# Pairing a minibinder with a DUF4402 protein from Altererythrobacter

An exposed strand edge poses a mixed chemical problem. Its backbone offers hydrogen bonds to a well-aligned partner, while the side chains around it present both greasy surfaces and charges. That was the setting for a 94-residue minibinder against a DUF4402 domain-containing protein from Altererythrobacter. Every structure and binding effect described here was computed, and none was measured.

Target sequence, possibly one domain of the protein: MIRPIRAVSVADLSFGRLALAMGGAGGGTVTIDPRGGPGAYSGVVRPACGAEPSCLPHPARFAVSGEPGRSYRVLLPDTVEARGQRSAARLTVHALSLHSVASAGTASGLLDAEGEGAFSVGGTLTVGALASPDIYHASVPVTVTYD

Starting binder: MRITLYPPNEGKRRRLELDEDDGRYEAFYFYDKNGRLVMLDIEERPSDDDDDDDDDYIEYVFFFDENGRLVEGYNDDDNGDFDPSDFDLDRFLR

Computed backbone of the complex, before any changes:
Amino acid sequence: MIRPIRAVSVADLSFGRLALAMGGAGGGTVTIDPRGGPGAYSGVVRPACGAEPSCLPHPARFAVSGEPGRSYRVLLPDTVEARGQRSAARLTVHALSLHSVASAGTASGLLDAEGEGAFSVGGTLTVGALASPDIYHASVPVTVTYD
Amino acid sequence: MRITLYPPNEGKRRRLELDEDDGRYEAFYFYDKNGRLVMLDIEERPSDDDDDDDDDYIEYVFFFDENGRLVEGYNDDDNGDFDPSDFDLDRFLR
Repeated sequence: MIRPIRAVSVADLSFGRLALAMGGAGGGTVTIDPRGGPGAYSGVVRPACGAEPSCLPHPARFAVSGEPGRSYRVLLPDTVEARGQRSAARLTVHALSLHSVASAGTASGLLDAEGEGAFSVGGTLTVGALASPDIYHASVPVTVTYD
Repeated sequence: MRITLYPPNEGKRRRLELDEDDGRYEAFYFYDKNGRLVMLDIEERPSDDDDDDDDDYIEYVFFFDENGRLVEGYNDDDNGDFDPSDFDLDRFLR
């Protein structure tokens, strides 16, 4: 019998706190590397906070459990929309990217001798020209399957 | 996930931390170039939550008009049942 594979969210994907720059006519982007580190900003989007830990961006992190030594794949959506609470404006999360602690061949990841693994997910947030200050919500569905 | 988008930061930046009996709060103040408060973002970590996770908080966002009056308030923990008058906002406006 093979153990079912499961992924549990340890940390959610966060683009940190963001502000619009004055005078820009377009939108902007924020890109988060799945390995961590500072965000990459372009266009009219700026980080809004200082170095406080609660304000910094970070990738999503997942713990995986299943059959020891088996490889697995992580399935990510092409895009998801983030919807504002105040307005009908939408932000786009896309270019989702994966980093796993261990991998083999073309597989996304590899479970260790205890049947455990881990992976992180980064991505790009696009803030359109019509976006307004608001709280936006999105859900990024993540699926794992044996390879 | 939540994504908080702030207005352009043309005025002073202000941050406040409060430790109260009902929880810990961190507030971020955003002002326009005339020094008027435009947006107030407050993170609440309730005291009955013994979790150390920085991502485990309730976020409140308040918007103000050009006369300094509260126009709208929202939180991310409620499907539209949040009433801004039920939140003790005055301790953040002093």

The binder's first strand paired with the target backbone at Leu18, Leu20, Asp134, Tyr136 and Ala138. Acidic side chains on its later strands met the target's Arg17 and Arg86. Each mutant was built from, and compared with, the working design: the best one up to that point.

## Pro7Lys

Pro7Lys was predicted to weaken binding greatly. The binder's Pro7, just past its first strand, had rested against the target's Pro133. With lysine, the model could not place the binder reliably, perhaps because proline's ring held the loop in shape. The change was dropped.

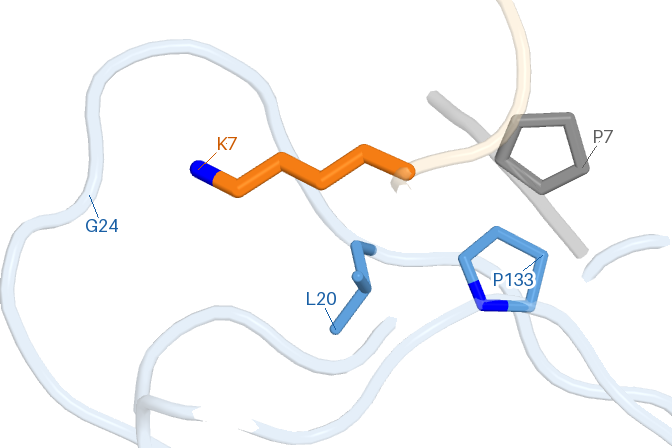
Pro7Lys, overlaid on the earlier pose near Leu20 and Pro133, with the old side chain gray, the new one orange and target residues blue. Each close-up shows one of several predicted models, with close polar atoms joined by dashes; the text goes by what most predictions agree on, which may be fewer bonds.

## Glu59Asp and Phe63Met

Together, Glu59Asp and Phe63Met left predicted binding about the same. On the binder's fifth strand, the shorter Asp59 kept glutamate's salt bridge to target Arg17 and its contact with Ile135. Met63 lost phenylalanine's hold on target Arg86 and Pro133, which suggested that this contact was dispensable. Neither change was kept.

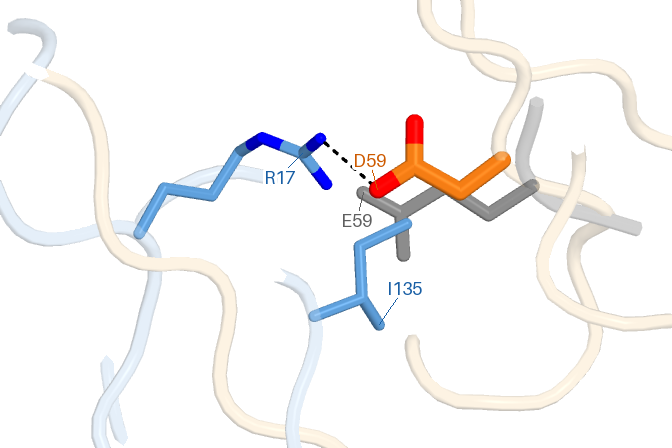
Glu59Asp beside target Arg17 and Ile135.

## Arg15Lys and Tyr74Phe

The mutant with Arg15Lys and Tyr74Phe was about as likely to bind as the working design, by the model. Lys15, on the second strand, preserved the salt bridge to target Glu52. Phe74, on the sixth, still lay against target Gln85 and Arg86 without the hydroxyl. The working design stayed as it was.

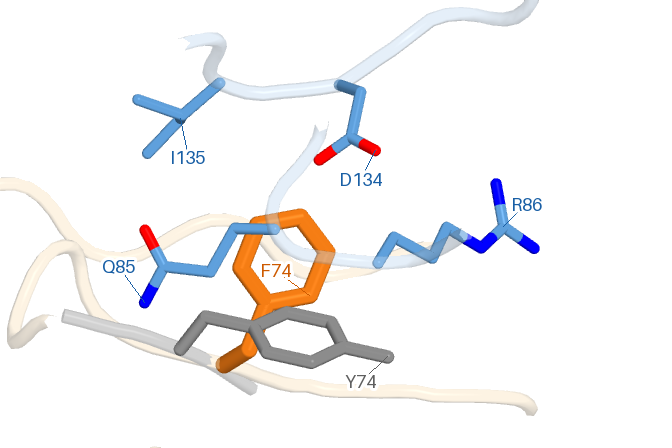
Tyr74Phe near target Gln85, Arg86 and Ile135.

## Leu5Lys

Leu5Lys was computed to be strongly unfavorable. In the first strand, leucine had nestled among the target's Leu18, Ala19, Leu20, Ala131, Pro133 and Tyr136. The mutant had no dependable bound structure and was discarded. A charge probably suited this largely nonpolar pocket poorly.

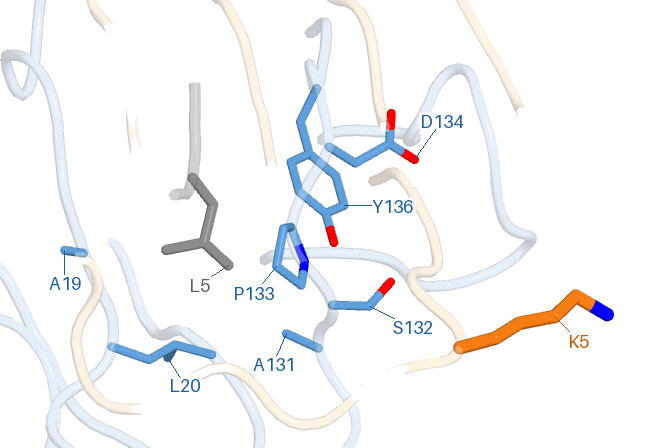
Leu5Lys, overlaid on the earlier pose among target Leu20, Pro133 and Tyr136.

## Pro7Arg

With Pro7Arg, the binder was far less likely to bind, by the model. As with lysine, removing the ring that touched target Pro133 left the binding mode uncertain. Either the added charge or a looser backbone could have been responsible, and proline stayed.

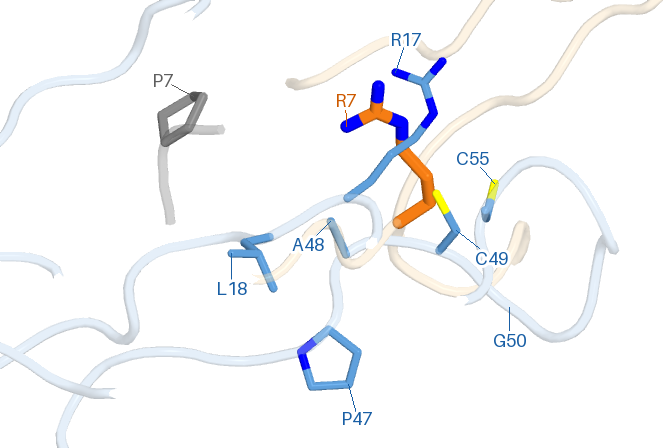
Pro7Arg, overlaid on the earlier pose near target Arg17, Ala48 and Cys49.

## Thr4Tyr and Pro8Tyr

Combining Thr4Tyr with Pro8Tyr was predicted to weaken binding severely. The binder's Thr4 had made a backbone hydrogen bond to target Leu18, while Pro8 had lain against Leu20, Ala21 and Met22. No convincing complex emerged, and the mutant was set aside. Either bulky ring might have disturbed the strand pairing.

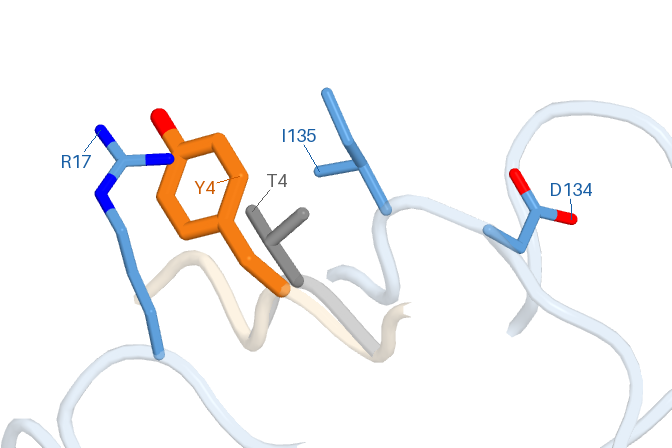
Thr4Tyr near target Arg17, Asp134 and Ile135.

## Glu59Arg and Phe63Asn

The Glu59Arg and Phe63Asn mutant was predicted to bind more weakly. Its placement was uncertain, but arginine would put a positive charge where glutamate had paired with target Arg17. Repulsion was a plausible cause, although asparagine also removed the ring beside target Arg86 and Pro133. Both changes were rejected.

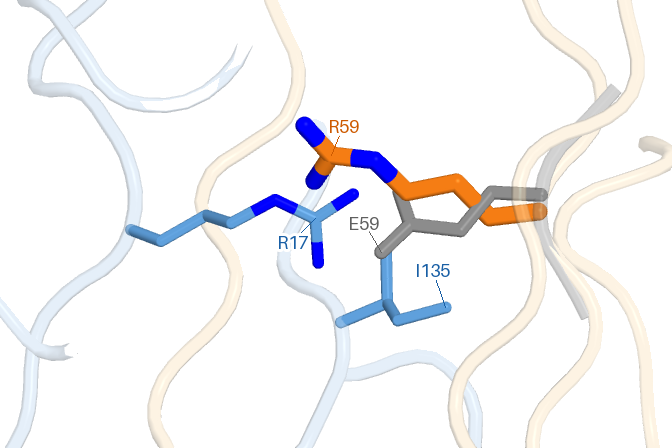
Glu59Arg beside target Arg17 and Ile135.

## Pro7Ile

Pro7Ile was computed to be highly unfavorable. Isoleucine offered an uncharged, greasy partner for target Pro133, yet again the model found no trustworthy arrangement. Charge alone therefore could not explain this position, and proline's backbone constraint seemed the likelier requirement. Proline was retained.

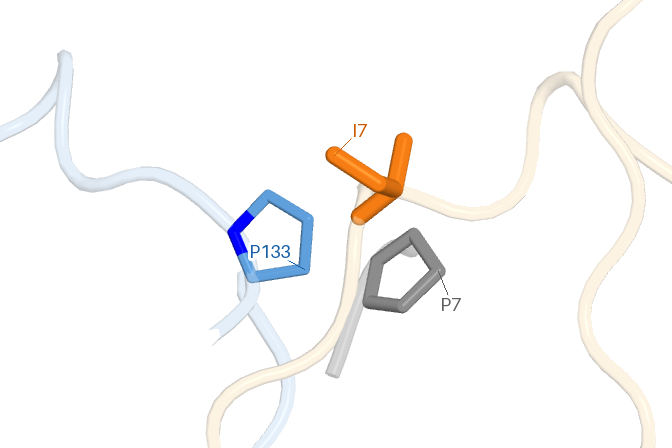
Pro7Ile beside target Pro133.

## Leu5Phe and Glu72Tyr

Leu5Phe with Glu72Tyr made binding much less likely, by the model. Phenylalanine may have been too large for leucine's pocket, while tyrosine could not replace the sixth strand's salt bridge to target Arg86. With no reliable complex, the two effects could not be separated, and neither change was kept.

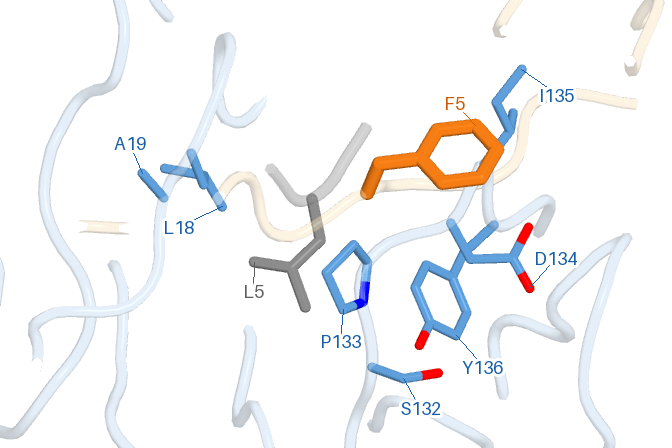
Leu5Phe, overlaid on the earlier pose among target Leu18, Pro133 and Tyr136.

## Tyr74Val and Asp76Ser

Tyr74Val and Asp76Ser together were predicted to strengthen binding. Tyrosine had leaned on target Gln85 and Arg86, whereas the compact valine met Ile135, a natural nonpolar partner. In the following loop, serine only grazed the target, much as aspartate had. The binder's Thr4 lost its backbone bond to Leu18, so the contacts did not fully explain the gain. Both changes entered the working design.

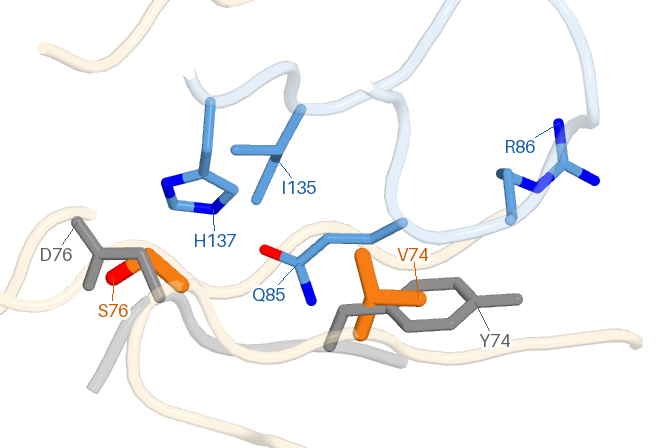
Tyr74Val and Asp76Ser near target Gln85, Arg86, Ile135 and His137.

## Glu26Lys

Glu26Lys made little difference to predicted binding. On the third strand, glutamate had only brushed target Arg17 and Ser54, while lysine formed a salt bridge with Glu52. Contacts with target Leu18 and Arg17 loosened elsewhere, possibly offsetting the gain. The change was not adopted.

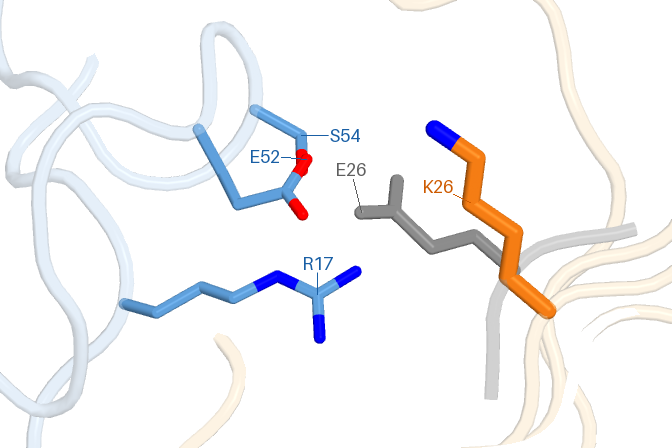
Glu26Lys near target Arg17, Glu52 and Ser54.

## Glu43Asp and Asn79Pro

The mutant carrying Glu43Asp and Asn79Pro was predicted to bind more tightly. Asp43, on the fourth strand, kept the salt bridge to target Arg17. Pro79 settled against target Gln85, where asparagine had made no lasting contact, and may have stiffened its loop. The binder's Thr4 also regained its backbone bond. The changes were carried forward together, their separate contributions unknown.

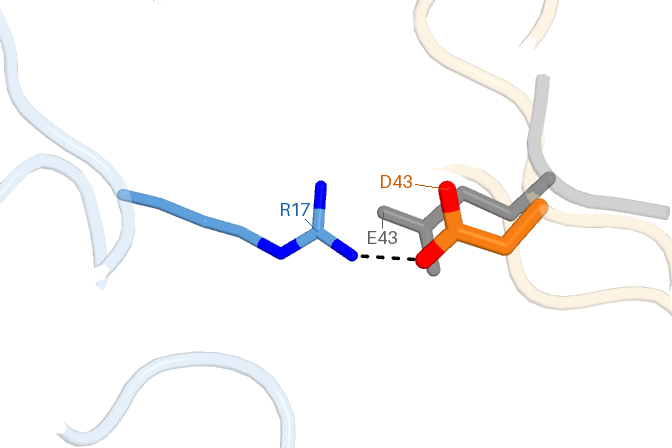
Glu43Asp beside target Arg17.

## Met1Lys

Met1Lys was predicted to weaken binding sharply. Methionine had tucked the start of the binder's first strand against target Leu13, Phe15 and Ala138. Lysine has a similar length but a charged tip, probably costly among these nonpolar neighbors. The model gave no credible complex, and methionine stayed.

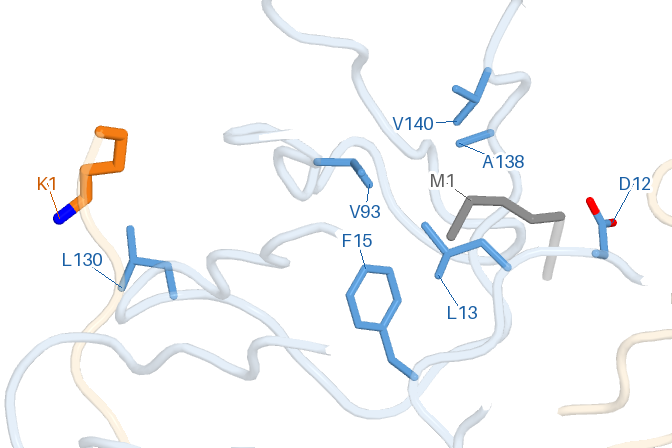
Met1Lys, overlaid on the earlier pose among target Leu13, Phe15 and Ala138.

## Tyr6Ile and Asp55Arg

Tyr6Ile paired with Asp55Arg was computed to be very unfavorable. Ile6 lost tyrosine's hydrogen bond to target Arg17 and its backbone bond to Leu20, and the nearby Pro8 slipped off Leu20 and Ala21. Arg55, in a binder loop, reached target Ala11 but came close to the like-charged target Arg61. Frayed strand pairing and repulsion could both have contributed, and the pair was dropped.

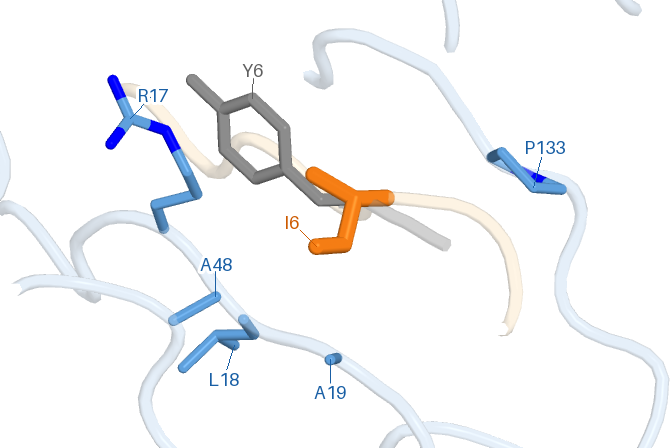
Tyr6Ile near target Arg17, Leu18, Ala19 and Ala48.

## Val61Trp

With Val61Trp, the binder was more likely to bind, by the model. Valine, on the fifth strand, had touched only target Ile135. Tryptophan's broad ring spread across Arg86, Pro133, Asp134 and Ile135, and this wider coverage probably outweighed small losses, such as the binder's Phe63 leaving Pro133. The change joined the working design.

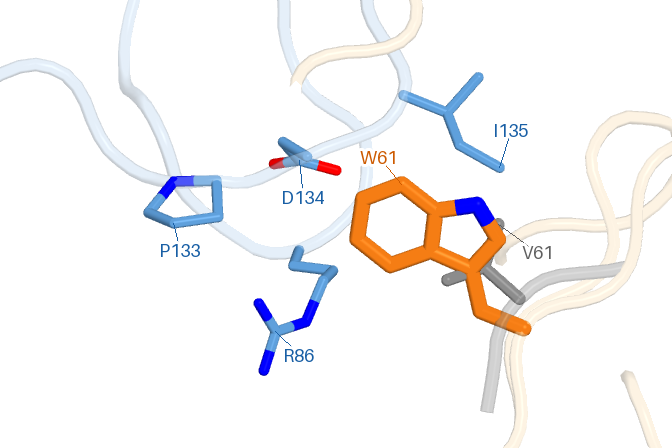
Val61Trp against target Arg86, Pro133, Asp134 and Ile135.

## Glu26Lys and Pro79Glu

Glu26Lys combined with Pro79Glu was predicted to weaken binding. The binder's Glu26 had by now been hydrogen bonding to target Ser54, whereas lysine only skimmed Glu52, and the binder's Arg15 lost its salt bridge there. Glu79 gave up proline's contact with target Gln85. Glu26Lys had been neutral earlier, but in a different background, so Pro79Glu could not take all the blame. Neither was kept.

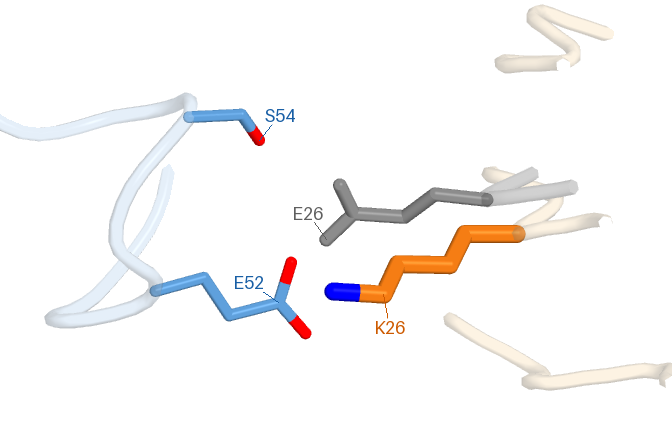
Glu26Lys near target Glu52 and Ser54.

## Arg2Asn and Asn75Val

The Arg2Asn and Asn75Val mutant was predicted to bind more weakly. Asn2 still touched target Ile135, as arginine had. Val75 lost a backbone hydrogen bond to target Gln85, but the neighboring Ser76 gained one, so the contacts gave no clear explanation. The working design was unchanged.

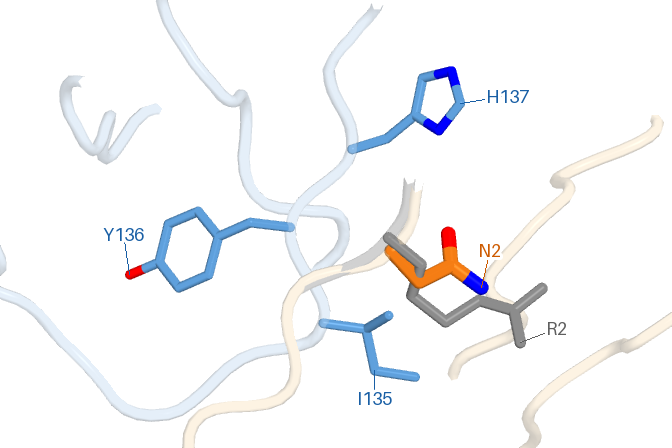
Arg2Asn near target Ile135, Tyr136 and His137.

## Arg15Tyr and Tyr57His

Arg15Tyr with Tyr57His was computed to be unfavorable. Tyr15 still lay against target Glu52 but lacked the charge for a salt bridge, which lysine had preserved. In a binder loop, the shorter His57 lost tyrosine's hydrogen bond to target Arg17. Either loss could have mattered, and both changes were left out.

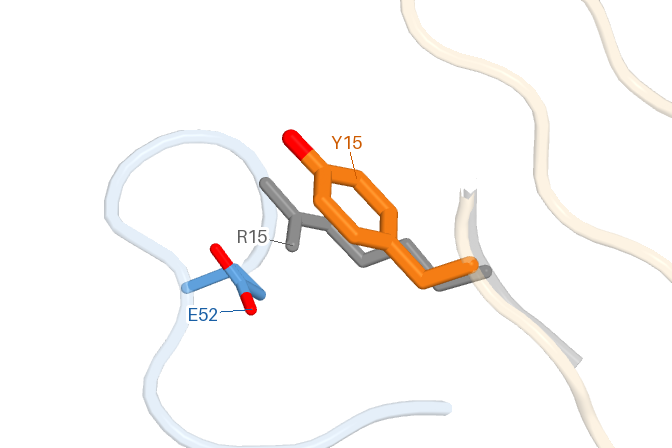
Arg15Tyr beside target Glu52.

## The final design

The best design carried Glu43Asp, Val61Trp, Tyr74Val, Asp76Ser and Asn79Pro. It was predicted to bind far more tightly than the starting binder, with a confidently modelled interface.

Final binder: MRITLYPPNEGKRRRLELDEDDGRYEAFYFYDKNGRLVMLDIDERPSDDDDDDDDDYIEYWFFFDENGRLVEGVNSDDPGDFDPSDFDLDRFLR

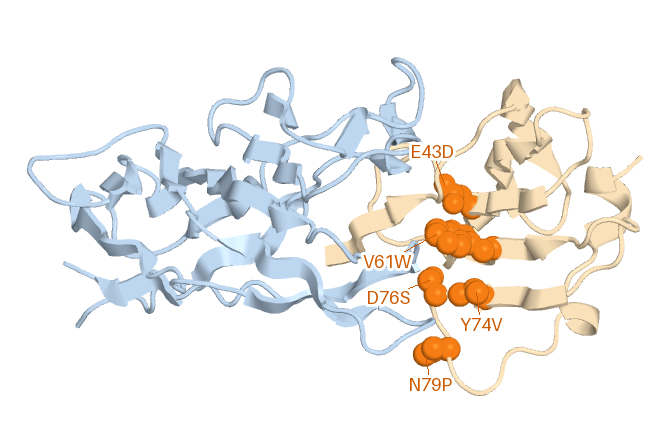
The final complex, with the target pale blue, the binder pale orange and the side chains that differ from the start as orange spheres.

## What this target wants

The predictions favored an intact first strand on the binder, with nonpolar Met1, Ile3 and Leu5 against the target's hydrophobic residues and Tyr6 bonded to its Arg17. They also favored proline at binder position 7, where neither charged nor branched replacements were tolerated.

Around that strand, the favored designs matched the target's charges: acids at binder positions 41, 43 and 59 for Arg17, Glu72 for Arg86, and a positive residue at 15 for Glu52. The clearest predicted gain came from a broad aromatic at binder position 61, covering target Arg86 and Pro133 through Ile135. Val74, Ser76, Asp43 and Pro79 were favored too, but only as members of pairs.

The predictions argued against lysine at the binder's nonpolar anchors and against replacing Pro7. Less certainly, because those changes came in pairs, they discouraged extra bulk at positions 4, 5 and 8 and positive charges facing the target's arginines.